# Reshaping a minibinder for a DUF3368 protein

The target is a DUF3368 domain-containing protein from Verrucomicrobiae. Its binding site is mostly helical, with hydrophobic side chains lying beside a cluster of arginines.

Target sequence: MNSIFAHPVVCNTGPLIGLARVRLEWLPFELFPEVLIPKEVHLELVAKDSPDGDRLELALGRAHIVPLQVQPDRLLLAELDSGEAAVIATALRFGLSSVLIDERRARRIASRVYGLEVKGTAGLLLEAKRRGMIDYVRPHLEGMVRGGYFLGPNLVAACLAAAGED

The binder has 72 residues and meets this site with its second and third helices and an acidic tail.

Starting binder: DEDELDERFSEIARDTFNSEDFLPLALAFSRRLRDILQNTDDPREARIAARYFRLIMRRVLEYEDDDDDDLI

Structures and outcomes here are computed, not measured: each change in binding reflects how a structure prediction model judges that variant's interface. Every variant is built from and compared with the current lead, which at first is the starting design.

## S30I

Binder Ser30, in helix 2, rests against target Val113. Will S30I let the modelled binder engage the target more strongly?

Prediction: No, far less strongly. The binder can no longer be placed with confidence, perhaps because branched isoleucine needs more room than this spot offers.

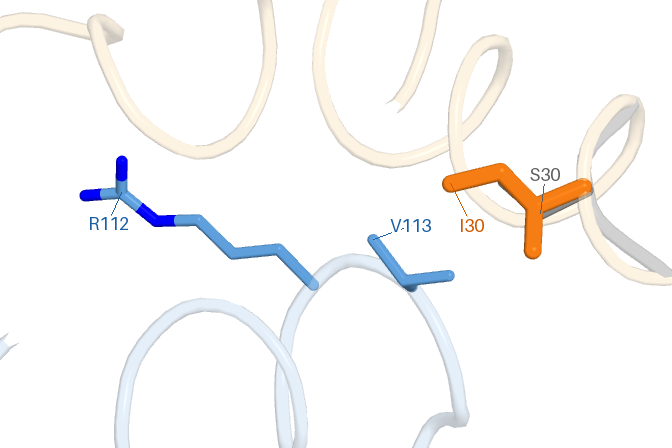
S30I laid onto the earlier design's pose near target Arg112 and Val113, with the old side chain gray, the new one orange and target residues blue. Only one of the repeated predictions is pictured each time, with dashes for its possible hydrogen bonds; some don't hold up in repeat predictions, and the text doesn't count them.

## A28E, R59E, D66E and I72F

The binder's terminal Ile72 touches target Arg107, Val118 and Lys119, while Ala28, Arg59 and Asp66 make no lasting contact. Do these four replacements improve predicted affinity?

Prediction: No, much poorer affinity. No reliable pose emerges, and the added negative charge cannot be separated from the bulkier terminus as a cause.

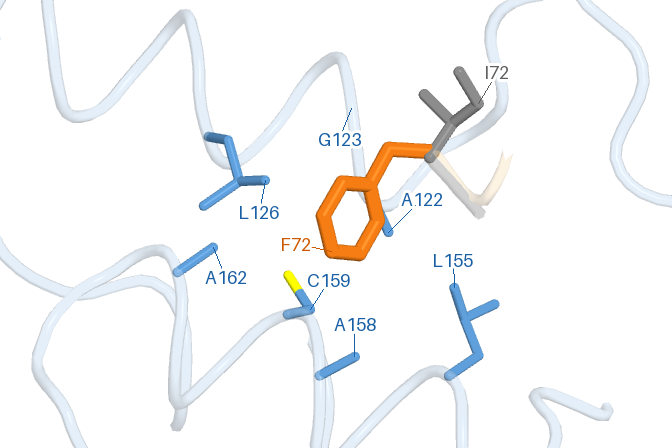
I72F with target Leu126, Leu155, Ala158 and Cys159.

## L61Y

Binder Leu61, in helix 3, lies against target Arg105 and Ile109, and its backbone hydrogen-bonds to Arg108. Is L61Y likely to strengthen binding?

Prediction: No, it probably weakens it greatly. The binding arrangement becomes uncertain, suggesting that tyrosine's long, polar-tipped ring fits poorly where leucine sits.

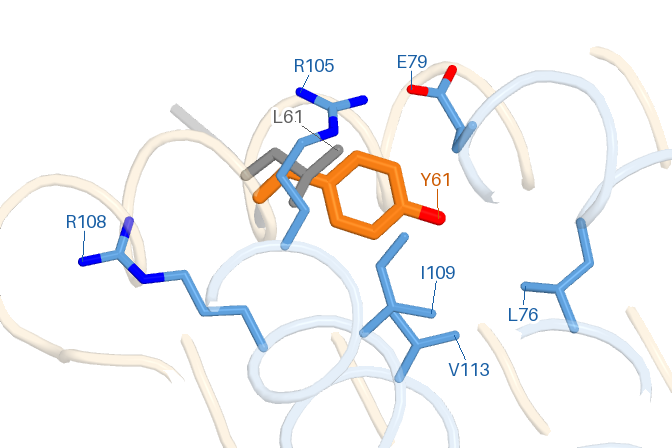
L61Y laid onto the earlier pose, with target Arg105, Arg108 and Ile109.

## R34I, Y63Q, E64K and D66Y

Binder Arg34, in helix 2, hydrogen-bonds to target Val113's backbone and touches Tyr114. In the tail, Tyr63's backbone bonds to target Arg108 and Arg112, Glu64 pairs with target Arg104, and Asp66 has no regular partner. Will replacing all four tighten the modelled interaction?

Prediction: No, it becomes far weaker, with no dependable pose. Removing a hydrogen-bond donor and putting lysine near arginines are both plausible costs.

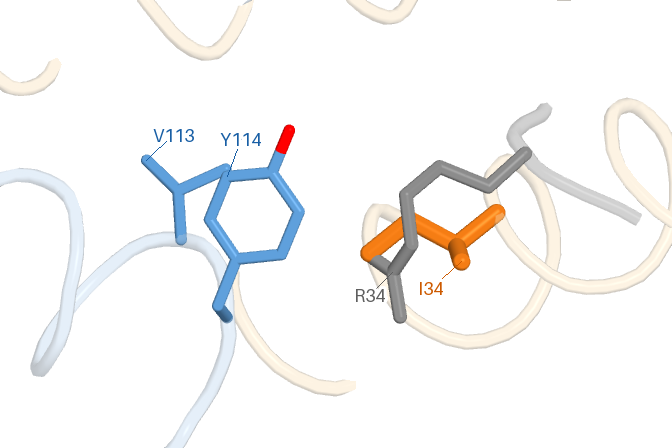
R34I with target Val113 and Tyr114.

## D42N, R54L, M57L and E64D

In binder helix 3, Arg54 touches target Leu75, and Met57 touches Leu75, Leu76, Glu79 and Val113. Binder Glu64 pairs with target Arg104, while loop residue Asp42 has no stable contact. Does this set give better predicted affinity than the current lead has?

Prediction: Yes, better affinity, and all four replacements carry forward. Leu54 stays on target Leu75, and Leu57 trades Leu75 for Ile109. Binder Ser30 gains a hydrogen bond to Val113's backbone, and Arg58 a salt bridge to Glu79. Position 64 loses its salt bridge, and Leu61 and Tyr63 each lose a backbone hydrogen bond. The leucines may suit this hydrophobic patch better, though no replacement is tested alone.

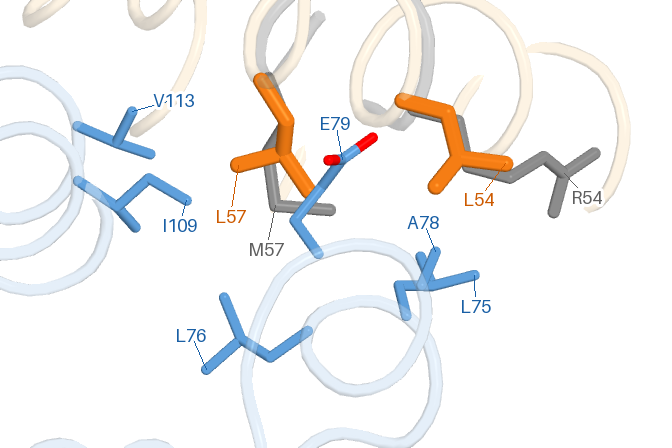
M57L and R54L with target Leu75, Leu76, Glu79, Ile109 and Val113.

## D67S

In the current lead's tail, Asp67 forms salt bridges with target Arg104 and Arg108. Is D67S likely to strengthen binding?

Prediction: No, probably neutral, so the lead stands. Ser67 finds no steady partner and several other tail interactions vanish, while binder Tyr63 regains its backbone bond to target Arg112. The tail seems able to exchange contacts cheaply.

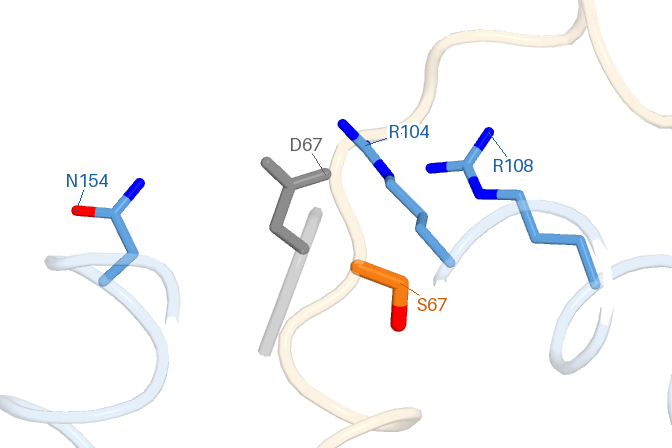
D67S with target Arg104, Arg108 and Asn154.

## L23V, R34M, F53H and L61Y

On binder helix 2, Leu23 touches target Arg112, and Arg34 meets Val113 and Tyr114. On helix 3, Phe53 covers target Leu75, Val113 and Tyr114, and Leu61 meets Glu79, Arg105 and Ile109. Will these replacements make the modelled binder engage more strongly?

Prediction: No, far less strongly. No trustworthy complex forms. L61Y could be enough to explain this, so the other replacements are hard to judge.

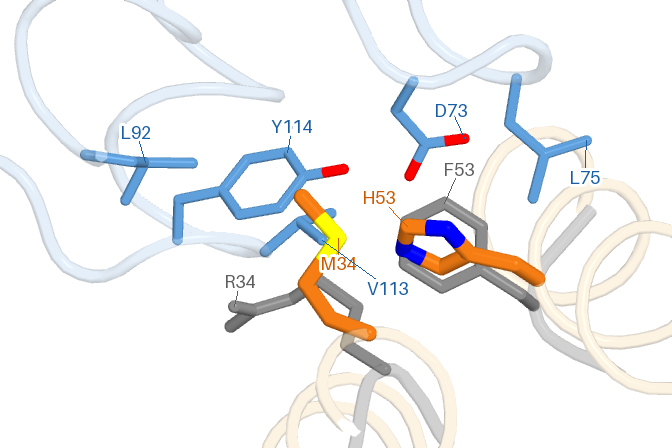
F53H and R34M with target Leu75, Val113 and Tyr114.

## L61Y on the current lead

Binder Leu61 now sits a helical turn from Leu57, contacting target Glu79, Arg105 and Ile109. Does L61Y alone improve predicted affinity in this setting?

Prediction: No, much poorer affinity. The pose is again unresolved. The same result in two backgrounds suggests a space suited to a smaller, aliphatic side chain.

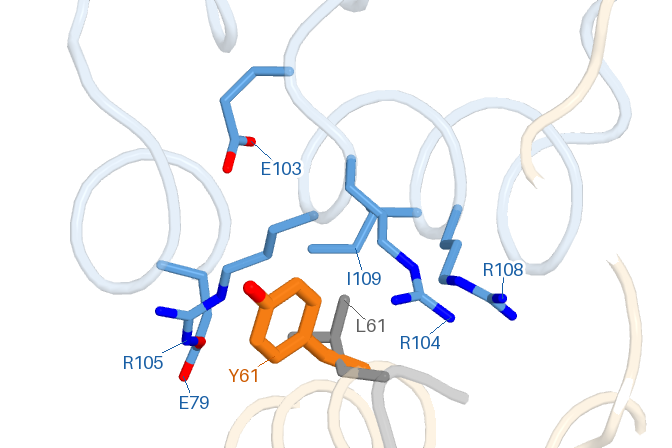
L61Y with target Glu79, Arg105, Arg108 and Ile109.

## F53L

The ring of binder Phe53 spans target Leu75, Val113 and Tyr114. Is F53L likely to strengthen binding?

Prediction: No, it probably weakens it. Leu53 reaches only Leu75, and binder Leu27 loses Tyr114 as nearby contacts shift. Leucine is hydrophobic too, but apparently lacks the reach to bridge both target helices.

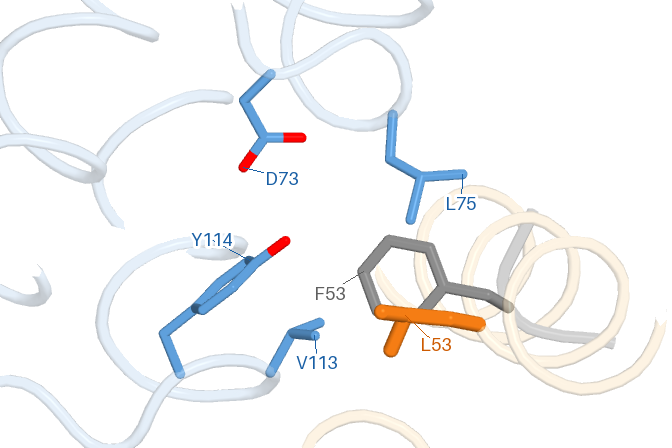
F53L with target Leu75, Val113 and Tyr114.

## I72V

Binder Ile72 now leans on target Lys119 and shares a backbone hydrogen bond with Gly120. Will I72V give the modelled binder a stronger hold?

Prediction: No, about as strong, and isoleucine stays. Val72 only grazes the target, so these terminal contacts may contribute little.

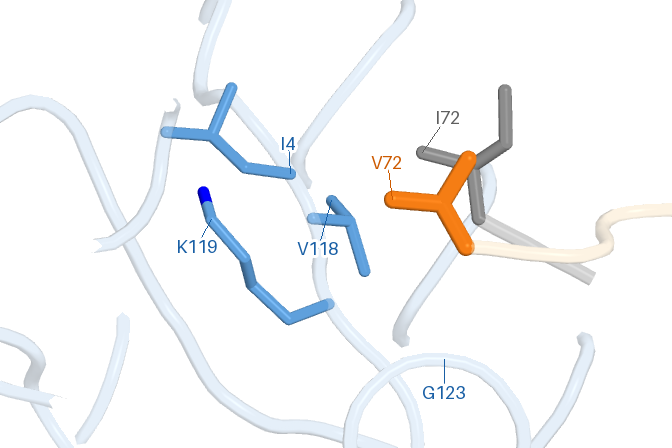
I72V with target Val118, Lys119 and Gly123.

## A50S

Binder Ala50, in helix 3, touches target Leu75. Does A50S bring better predicted affinity?

Prediction: No, about equal affinity, and it is not kept. Ser50 preserves the contact, and binder Tyr63 gains a backbone bond to target Arg112. Serine is presumably small enough to stand in for alanine.

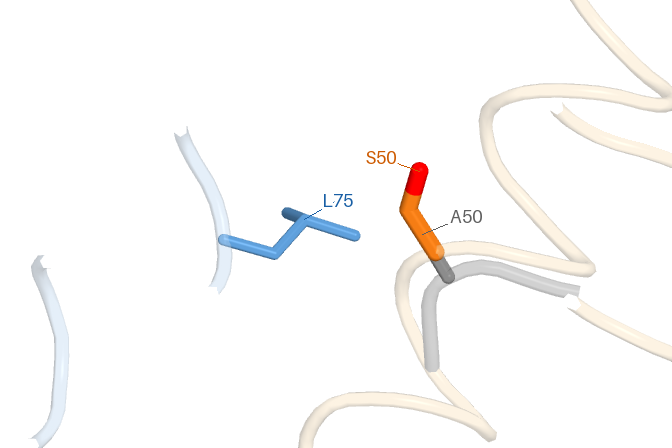
A50S with target Leu75.

## V60Y

Binder Val60, in helix 3, nestles against target Arg112 and Val113, its backbone hydrogen-bonding to Arg112. Is V60Y likely to strengthen binding?

Prediction: No, it probably weakens it severely. The binder has no convincing placement, possibly because a large ring keeps the helix from approaching closely.

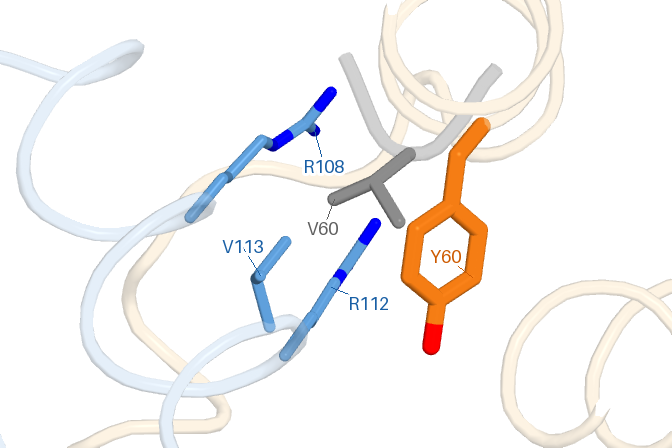
V60Y with target Arg108, Arg112 and Val113.

## R31Q, F53W, D68T and L71I

Binder Arg31 brushes target Tyr114 and Gly115, and Phe53 covers Leu75, Val113 and Tyr114. In the tail, Asp68 has no lasting partner, while Leu71 touches target Leu126, Leu155, Ala158 and Cys159 and shares a backbone bond with Gly123. Will this combination engage the target more strongly in the model?

Prediction: No, less strongly. Trp53 adds target Leu76, but binder Ala50 loses Leu75, Leu57 loses Val113, and Arg34 loses its hydrogen bond. Ile71 keeps its packing without the Gly123 bond, and Gln31 and Thr68 only skim the surface. Tryptophan may displace its neighbours, although its effect is not isolated.

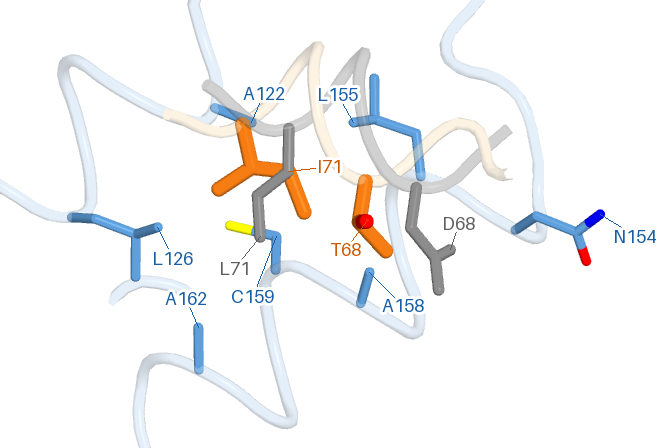
L71I and D68T with target Leu126, Leu155, Ala158 and Cys159.

## L37W, D67K, L71K and I72N

Binder Leu37, in helix 2, just reaches target Leu75. In the tail, Asp67 pairs with target Arg104 and Arg108, Leu71 occupies the patch around Leu155, and Ile72 meets Lys119 and Gly120. Do these replacements raise predicted affinity?

Prediction: No, much poorer affinity, with no credible pose. Lysines near an arginine-rich surface, a less hydrophobic tail tip and a bulky tryptophan could each contribute.

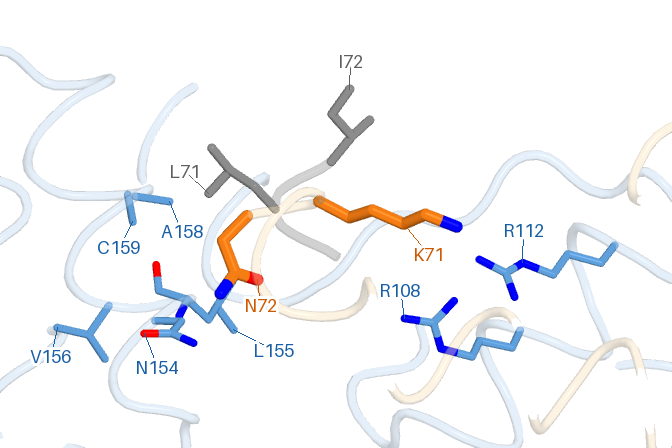
L71K and I72N laid onto the earlier pose, with target Arg108, Leu155, Ala158 and Cys159.

## L54I, L57Q, D65E and D67E

Binder Leu54 touches target Leu75, and Leu57 sits among Leu76, Glu79, Ile109 and Val113. Binder Asp65 pairs with target Arg108 and Arg112, and Asp67 with Arg104 and Arg108. Is this set likely to strengthen binding?

Prediction: No, it probably weakens it sharply. Ile54 holds Leu75, but Gln57 loses Leu76 and Ile109, neither glutamate keeps the salt bridges, and binder Ser30 loses its hydrogen bond. A polar amide in the hydrophobic centre is a reasonable suspect among the four.

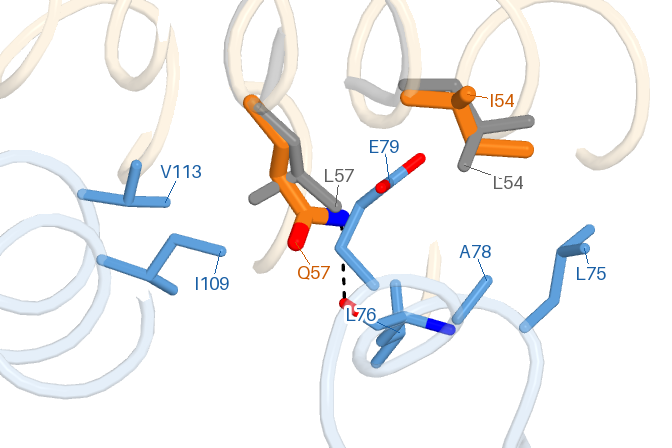
L57Q and L54I with target Leu75, Leu76, Glu79, Ile109 and Val113.

## L23F

Binder Leu23, in helix 2, rests on target Arg112. Will L23F let the modelled binder engage more strongly?

Prediction: Yes, more strongly, and this variant becomes the current lead. Phe23 still contacts Arg112, and an aromatic face may suit arginine's flat, charged group better. Binder Val60 now touches target Arg108 and moves its backbone bond there from Arg112, while Leu71 releases target Gly123 and Leu126.

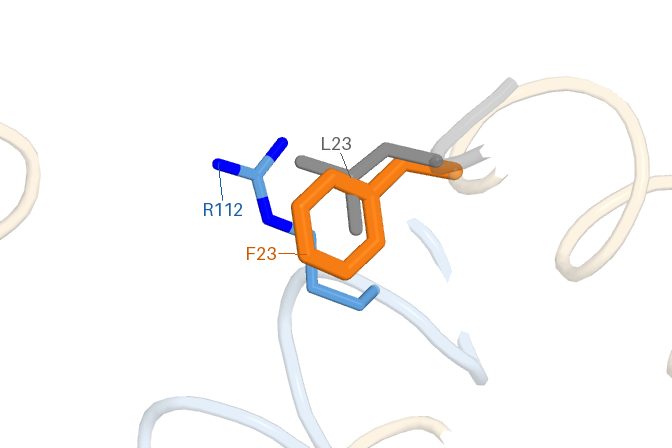
L23F with target Arg112.

## F23E, S30V, L61Q and L71D

Binder Phe23 touches target Arg112, Ser30 bonds to Val113's backbone, Leu61 meets Glu79, Arg105 and Ile109, and Leu71 now holds Arg107. Does replacing all four improve predicted affinity?

Prediction: No, much poorer affinity. The complex has no well-defined arrangement. Three hydrophobic side chains and serine's hydroxyl go at once, and extra negative charge apparently cannot compensate.

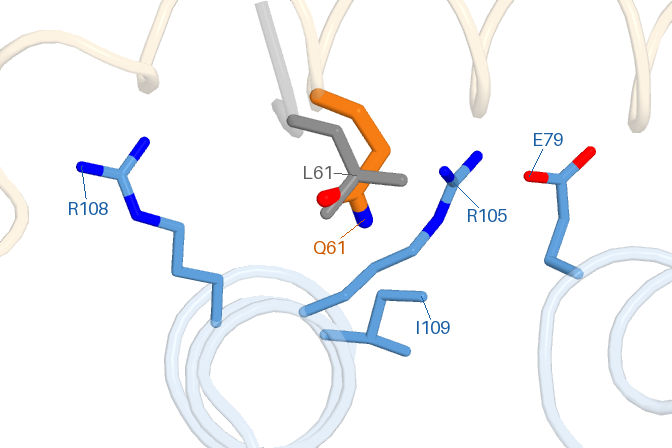
L61Q with target Glu79, Arg105, Arg108 and Ile109.

## I72L

In the current lead, Ile72 touches target Ala122 and Ala158 and shares a backbone bond with Gly120. Is I72L likely to strengthen binding?

Prediction: No, probably neutral, leaving the lead unchanged. Leu72 settles against target Leu155, Ala158 and Cys159, its backbone bonding to Lys119. The tip seems to have several comparable resting places.

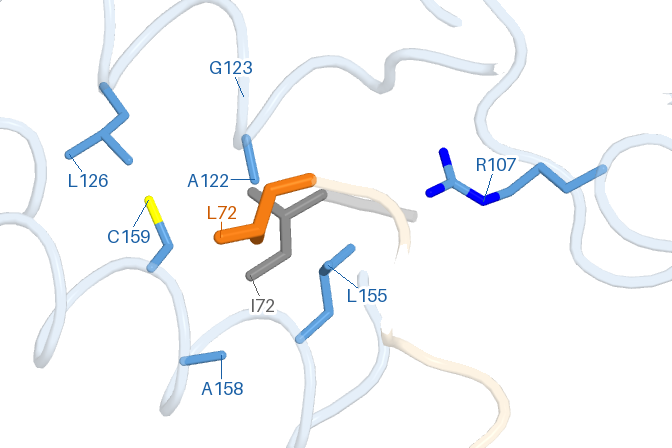
I72L with target Ala122, Leu155, Ala158 and Cys159.

## V60R

Binder Val60 lies against target Arg108, Arg112 and Val113, with a backbone bond to Arg108. Will V60R make the modelled binder engage more strongly?

Prediction: No, far less strongly, and its position on the target becomes uncertain. As with tyrosine, size is a likely problem, here perhaps compounded by repulsion between arginines.

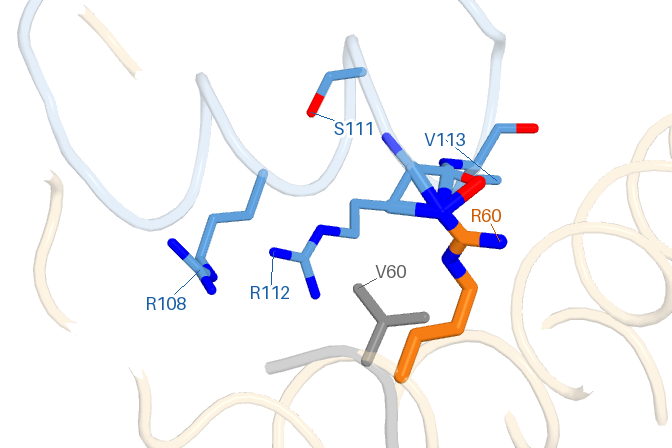
V60R with target Arg108, Arg112 and Val113.

## The final design

The best design by prediction carries L23F, D42N, R54L, M57L and E64D. It is expected to bind better than the start, and its interface is modelled with confidence.

Final binder: DEDELDERFSEIARDTFNSEDFFPLALAFSRRLRDILQNTDNPREARIAARYFLLILRRVLEYDDDDDDDLI

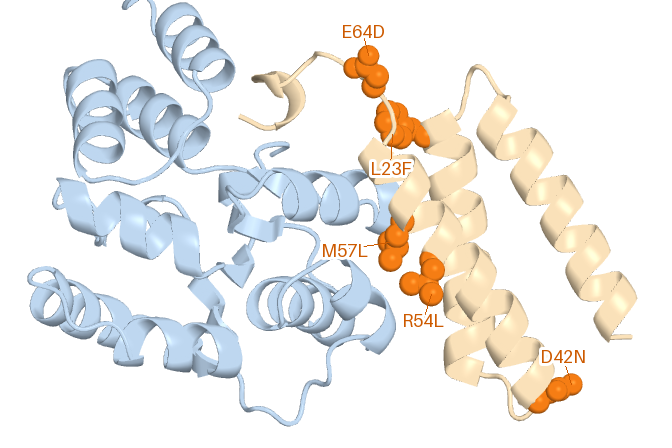
The final complex, with the target pale blue, the binder pale orange and side chains that differ from the start as orange spheres.

## What this target wants from a binder

The predictions favor a closely fitted hydrophobic face over target Leu75, Leu76, Ile109, Val113 and Tyr114. Single replacements support phenylalanine at binder position 53, compact valine at 60, leucine at 61 and small serine at 30. They also favor phenylalanine at 23, against target Arg112. Leucines at 54 and 57 belong to the preferred face, though their evidence comes only from combined replacements.

The tail appears more forgiving, accepting serine at 67 and valine or leucine at 72 without predicted gain. The favored designs keep it acidic, with an aliphatic tip, beside the target's arginines.

The predictions argue against enlarging binder positions 30, 60 or 61 and against shrinking Phe53 to leucine. More tentatively, they disfavor a polar residue at 57 and lysines in the tail.